Researcher: The target is a bacterial RelE/ParE family toxin from a type II toxin-antitoxin system. The site is a mostly helical surface, bordered by a strand and loops.

The target sequence is: MTWKIEYPYEDVEQFILKLPAGLSAKYFHLTDLMIEFGANLGMPHTKPMSTGLFELRVKGKEGIARVFYCTKVGKRIIMLHGFIKKTPKTPSKDLRKAERRFKEVKDET

The starting minibinder, 72 residues long, is: MSEEAKRYIKEAEDFLEKKLKEVKSEKAKKAQRKEFFLASKMISQTDSEKKMERYLGYFKKIVNEIVKKANQ

A model of the two together, with the target as the first chain:
């Protein structure tokens, strides 16, 4: 078996389910690769943020989406927070939310 | 993919095929197929049957809304 993707936060599920078609197709293409090859696909697709925390970079015809995720033992990829990129700089609120959720998931078995 | 996920995706597929026949608009058909793609992907990625059921439910509700609007 391969890597698994988990969605413990309902707002992340809703974000993915509401993506425009082009971004959705790109997101699932990238997650299919992660399921097969692991969490760190490398730039330009994934960017490590800190030890165990990553940013998935989804570029499509409708714009750019970012999805923060982490890894846990047992080949698990945990989706923490997603947003549509509207500015060149990553908003501090989105990074802070992802870091808070990373800590929450890390403290759980 | 689990046997449970296969059954949920089959039910979504059967529902889609029925609802596609209820509209003539190609725009509405395309929207319905997009929703099936999303639901199928989310169902296939989870081991939780409760989540599979929830994703199927969301899919059915959205497809019904698409059909209703298309037939106004």
């Amino acid at each position: 078996m391969t890597w698994k993707i988990e969605y413990p936060y309902e707002d992340v599920e809703q974000f993915i389910l509401k993506l425009p078609a082009g971004l959705s197709a790109k997101y699932f293409h990238l997650t299919d690769l992660m399921i097969e090859f692991g969490a760190n696909l490398g730039m330009p697709h994934t960017k490590p943020m800190s030890t165990g925390l990553f940013e998935l970079r989804v570029k499509g015809k409708e714009g750019i989406a970012r999805v923060f995720y982490c890894t846990k033992v047992g080949k698990r990829i945990i989706m923490l927070h997603g947003f549509i990129k509207k500015t060149p700089k990553t908003p501090s609120k989105d990074l802070r939310k992802a870091e808070r959720r990373f800590k929450e998931v890390k403290d759980e078995t | 993919m689990s046997e449970e996920a296969k059954r949920y995706i089959k039910e979504a597929e059967d529902f889609l095929e029925k609802k596609l026949k209820e509209v003539k608009s190609e725009k509405a058909k395309k929207a319905q197929r997009k929703e099936f793609f999303l639901a199928s992907k989310m169902i296939s990625q989870t081991d939780s049957e409760k989540k599979m059921e929830r994703y199927l439910g969301y899919f059915k509700k959205i497809v019904n809304e698409i059909v209703k609007k298309a037939n106004q």

How do they meet?

Modeller: Every structure here is predicted, and every binding outcome is inferred from those structures rather than measured. The binder presents its second and third helices to a nonpolar patch around target L17 and F28, flanked by the acidic target residues E13 and D32. Each variant is made from the running best and compared with it.

Researcher: What happens with M42I and Q45Y together, in binder helix 2?

Modeller: M42 rests against target Y7, E13, L17 and F28, while Q45 hydrogen-bonds to target Y7 and T31. The pair is expected to reduce affinity, so the starting design stays. No reliable bound arrangement emerges. Branched isoleucine or bulky tyrosine may fit poorly, but their effects cannot be separated.

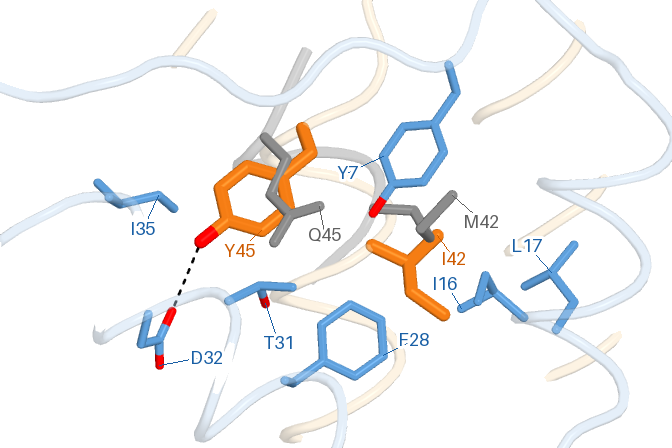
Q45Y and M42I near target Y7, L17, F28 and T31, with old side chains gray, new ones orange and target residues blue. Dashes in these pictures mark polar contacts in a single prediction; the text counts only contacts that most of the models share.

Researcher: In binder helix 3, R54 forms a salt bridge with target E13. What about R54D?

Modeller: The predicted effect is strongly negative, and the binder cannot be placed with confidence. Aspartate probably turns attraction to E13 into repulsion.

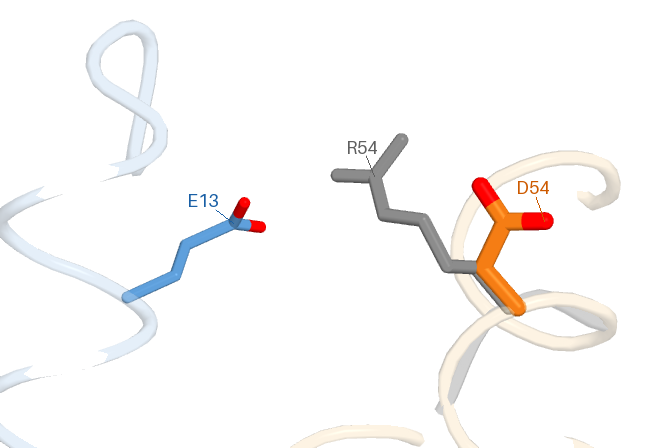
R54D beside target E13, with the variant laid onto the earlier design's pose.

Researcher: Suppose Q45R alone replaces the glutamine bonded to target Y7 and T31.

Modeller: That is expected to enhance affinity greatly, and it becomes the running best. R45 hydrogen-bonds to target T31 and the F28 backbone, lies against F28 and I35, and forms a salt bridge with D32. A long side chain with a positive tip seems suited to this partly nonpolar, partly acidic edge. Binder L38, R54 and Y58 also gain contacts with target S24, E10 and Q14, respectively.

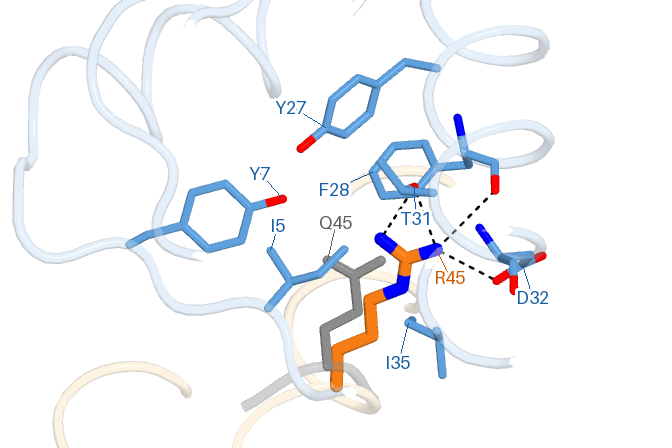
Q45R among target Y7, F28, T31, D32 and I35.

Researcher: How do K34D in helix 2 and Y58E in helix 3 fare together?

Modeller: K34 touches target A21 and hydrogen-bonds to the L19 backbone. Y58 bonds to target E10 and Q14 and leans on Q14 and L17. The predicted effect is positive, and both substitutions carry forward. Yet D34 keeps only the A21 contact, E58 merely grazes Q14, and binder L38, M42 and R54 lose some packing. The contacts do not explain the gain.

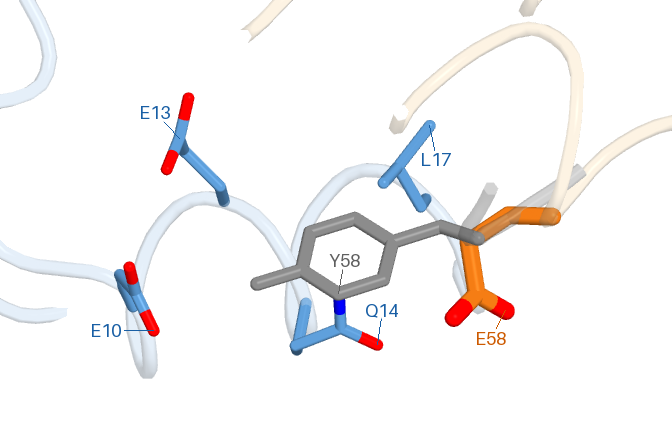
Y58E near target E10, E13, Q14 and L17.

Researcher: Binder Q32 in helix 2 and K61 in helix 3 have no consistent contact with the target. What do Q32L and K61E do?

Modeller: Together they are expected to reduce affinity sharply, and are dropped. Neither new residue engages the target steadily either. An effect on the binder's fold or overall charge is possible, but the interface offers no explanation.

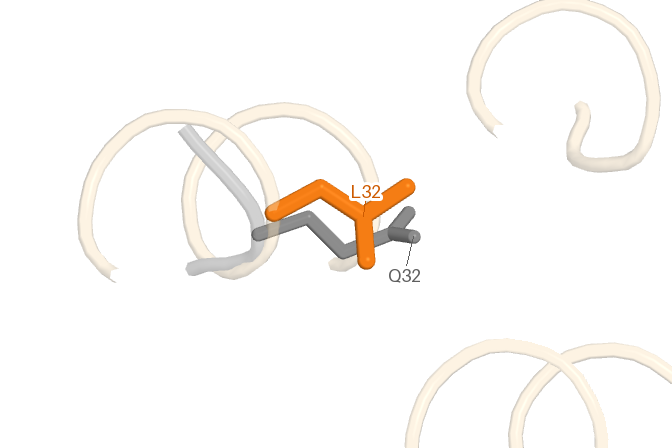
Q32L, with no target residue close enough to be drawn.

Researcher: Binder M42 now sits against target Y7 and F28. What about M42V?

Modeller: Its predicted effect is strongly negative, with no dependable binding geometry. Valine is short and branches near the backbone, so it probably cannot reach the aromatic rings as flexible methionine does.

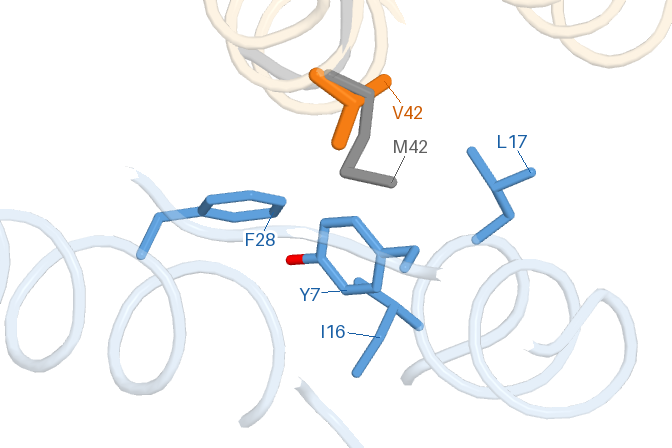
M42V laid onto the earlier design's pose, near target Y7, I16, L17 and F28.

Researcher: What if R45Q restores glutamine where arginine contacts target F28, T31, D32 and I35?

Modeller: Predicted affinity is essentially unchanged, and the running best keeps R45. Q45 hydrogen-bonds to target Y7 and T31 and touches I5 and F28, while binder F37 gains target A25 and M42 regains target L17. These contacts may offset the lost salt bridge. Arginine's large earlier advantage thus seems to depend on the surrounding sequence, which now includes D34 and E58.

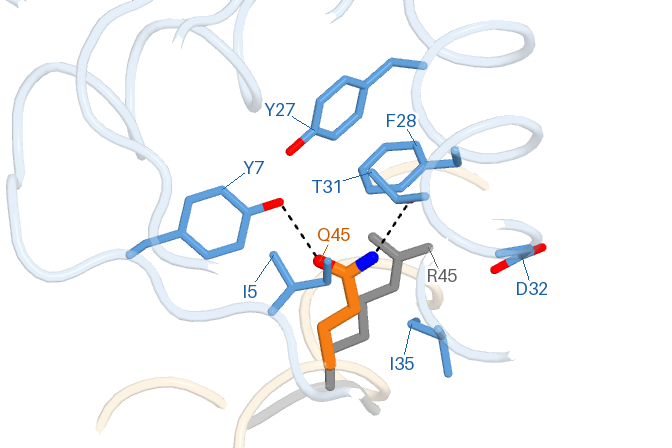
R45Q among target I5, Y7, F28, T31 and D32.

Researcher: And M42W, replacing the methionine against target Y7 and F28?

Modeller: It is expected to reduce affinity, so methionine stays. Tryptophan spreads across target Y7, E13, I16, L17 and F28, and binder L38 gains target S24. However, binder D34, F37 and L38 lose their contacts with target A21, F28 and L17, respectively. The large ring may win its own contacts by displacing the rest of the helix.

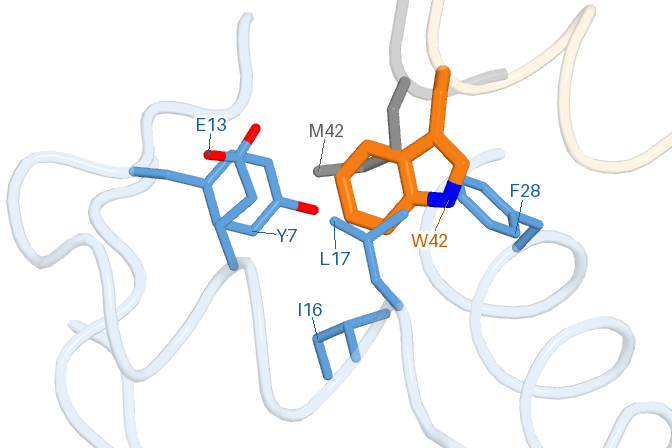
M42W among target Y7, E13, I16, L17 and F28.

Researcher: How does R45F compare?

Modeller: R45 bonds to target T31, D32 and the F28 backbone, besides lying on F28 and I35. The predicted effect of phenylalanine is strongly negative, and the binder's placement becomes uncertain. Arginine and glutamine both offer side-chain hydrogen bonds, so a rigid ring without them probably leaves this polar edge unsatisfied.

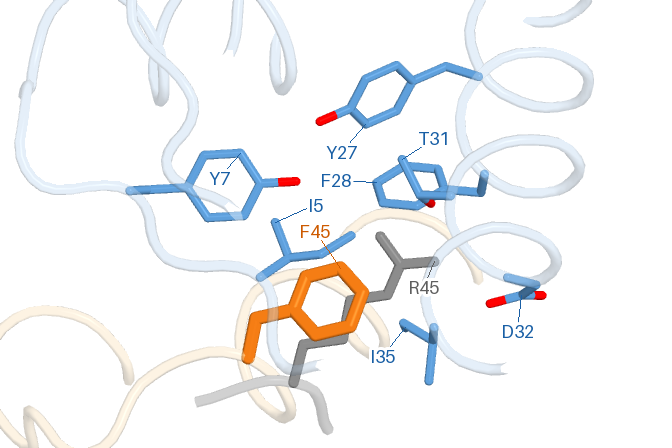
R45F near target Y7, F28, T31, D32 and I35.

Researcher: I62, in binder helix 3, makes no lasting target contact. What does I62W do?

Modeller: It is expected to reduce affinity and is not kept. Tryptophan finds no steady partner either, although binder M42 picks up target L17. The contacts leave the loss unexplained.

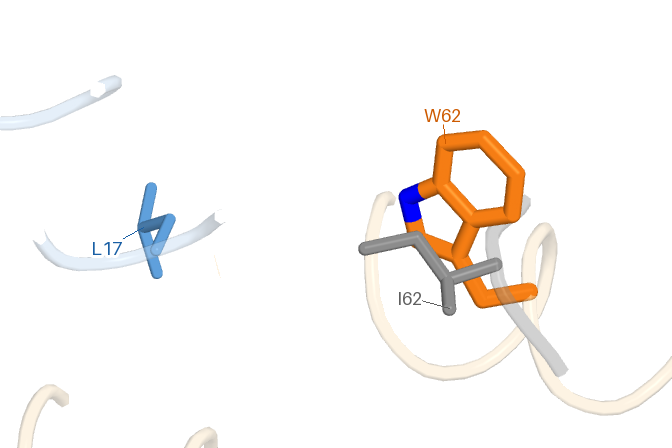
I62W with target L17.

Researcher: L38, in binder helix 2, lies against target L17 and F28. What about L38R?

Modeller: The predicted effect is positive, making this the running best. R38 keeps that packing and adds hydrogen bonds to the target backbone at I16, L17 and L19, though binder D34 loses target A21. A target helix gives way to a loop here, and such helix ends expose carbonyl oxygens. Arginine plausibly caps them while its hydrocarbon stem stands in for leucine.

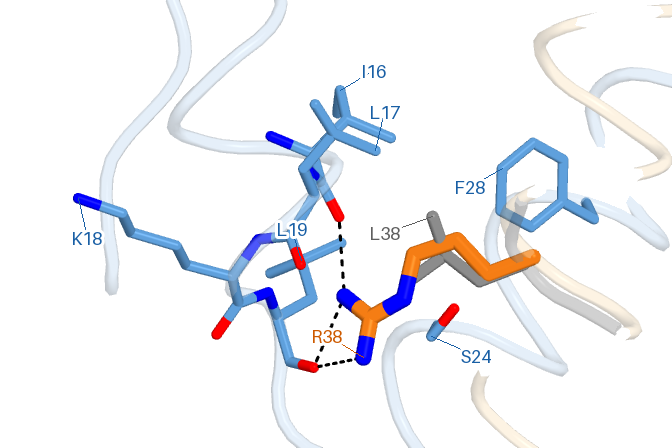
L38R near target I16, L17, L19 and F28.

Researcher: What comes of combining D34K with M42L?

Modeller: D34 now only brushes target A21, and M42 rests on target Y7 and F28. This variant is expected to reduce affinity, so neither substitution stays. K34 also just brushes A21, while L42 contacts target Y7, I16, L17 and F28. Binder R45 gains a bond to Y7, and binder E58 gains contact with L17 as Y55 loses it. The contacts give no clear cause, and neither substitution can be blamed alone.

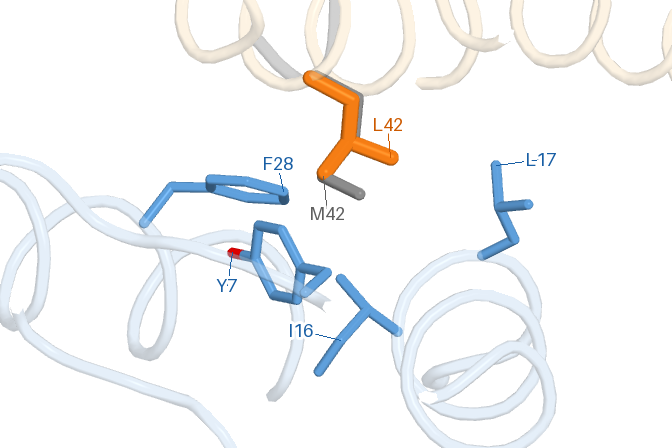
M42L among target Y7, I16, L17 and F28.

Researcher: And K51Y, in binder helix 3?

Modeller: K51 hydrogen-bonds to the backbone of target Y7 and lies along E13, forming a salt bridge. With tyrosine, the predicted effect is strongly negative, and no trustworthy complex results. A neutral ring probably cannot reproduce the way lysine's charged tip links backbone and acid.

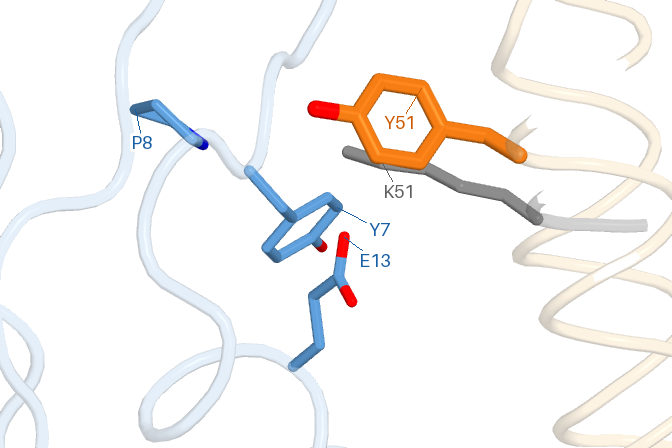
K51Y beside target Y7, P8 and E13.

Researcher: What does R54Y do to the design, given that R54 pairs with target E13?

Modeller: It is expected to reduce affinity greatly, leaving the bound position unresolved. Neutral tyrosine and acidic aspartate both fare badly here, which suggests that losing the salt bridge is costly even without added repulsion.

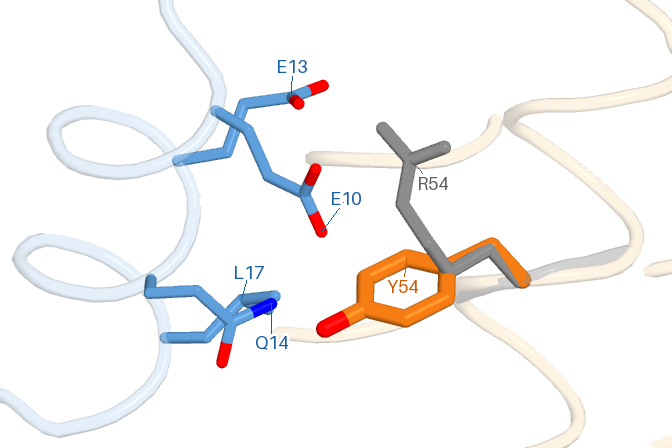
R54Y overlaid on the earlier design's pose, near target E10, E13, Q14 and L17.

Researcher: How about R38I together with K51W?

Modeller: R38 bonds to the target backbone at I16, L17 and L19 and covers L17 and F28, while K51 links target Y7 and E13. The predicted effect is strongly negative, and the running best is unchanged. I38 touches target L17, S24 and F28 without those backbone bonds, and W51 scarcely reaches Y7 or E13. Binder E58 gains target Q14 and L17, while Y55 loses L17. Lost polar anchoring is a likely cause, though each substitution's share is unknown.

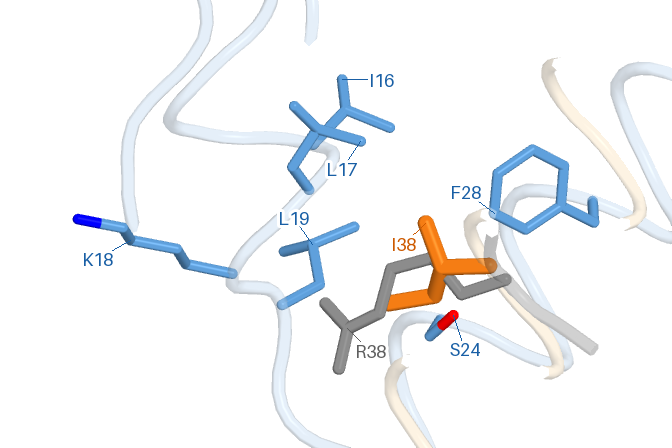
R38I near target I16, L17, L19, S24 and F28.

Researcher: What if R38K replaces that same backbone-bonding arginine?

Modeller: That is expected to enhance affinity, and it becomes the running best. K38 bonds to the target backbone at L17 and L19, giving up I16, and nestles against L17, S24 and F28. Binder D34 regains target A21 and M42 regains target E13 and L17, while R45 loses target I35. The slimmer lysine may preserve the cap while letting its neighbours settle closer.

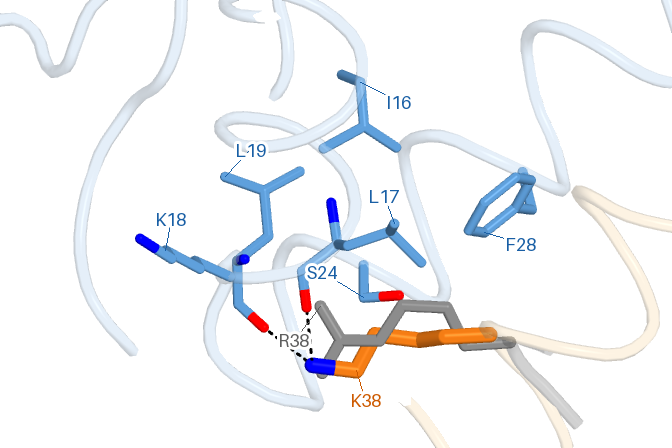
R38K near target I16, L17, L19, S24 and F28.

Researcher: What about K38D with R45E?

Modeller: K38 holds the target backbone at L17 and L19. R45 now hydrogen-bonds to target Y7 and T31, lies on F28 and pairs with D32. The predicted effect is strongly negative, and no credible bound structure emerges. Aspartate cannot donate hydrogen bonds to the carbonyls and glutamate probably repels D32, but either or both could be responsible.

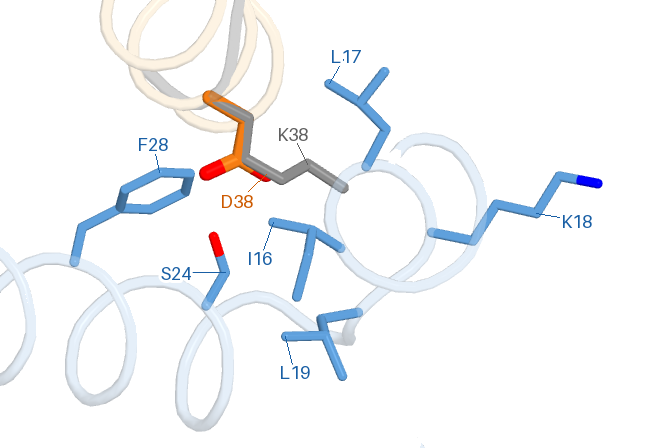
K38D laid onto the earlier design's pose, near target L17, L19, S24 and F28.

Researcher: Which design ranks best overall?

Modeller: The one carrying K34D, L38K, Q45R and Y58E, a combination expected to enhance affinity greatly over the start. Its interface is predicted with confidence.

Its sequence is: MSEEAKRYIKEAEDFLEKKLKEVKSEKAKKAQRDEFFKASKMISRTDSEKKMERYLGEFKKIVNEIVKKANQ

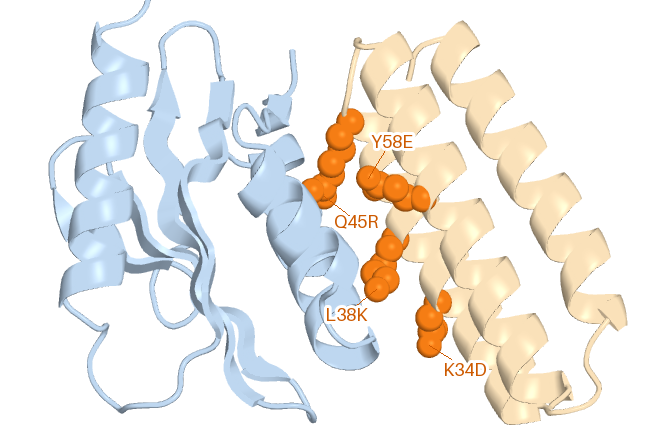
The whole final complex, with the target pale blue, the binder pale orange and side chains that differ from the start as orange spheres.

Researcher: So what does this target want from a binder?

Modeller: The predictions favor a snug nonpolar centre surrounded by long, positively charged side chains. Binder M42 covers target Y7, L17 and F28, supported by binder F37 on F28 and Y55 on L17. Every variant replacing that methionine ranks lower, though only valine and tryptophan appear alone. Binder position 38 favors lysine, then arginine, over leucine, apparently because they combine packing with backbone hydrogen bonds. Position 45 favors a flexible hydrogen-bond donor: arginine, or glutamine in a suitable background.

Around that centre, binder K51 and R54 pair with target E13, which also accepts a hydrogen bond from binder Y55. Binder K41 and D47 pair with target D32 and K4, although they, like F37 and Y55, are never varied. Binder D34 and E58 are favored as a pair, for unclear reasons.

The predictions argue against aromatic residues at binder positions 45, 51 and 54, and against acids facing the target's acids or exposed carbonyls. They also warn that more contacts at one position need not improve the whole design, and that substitutions outside the interface can still be costly.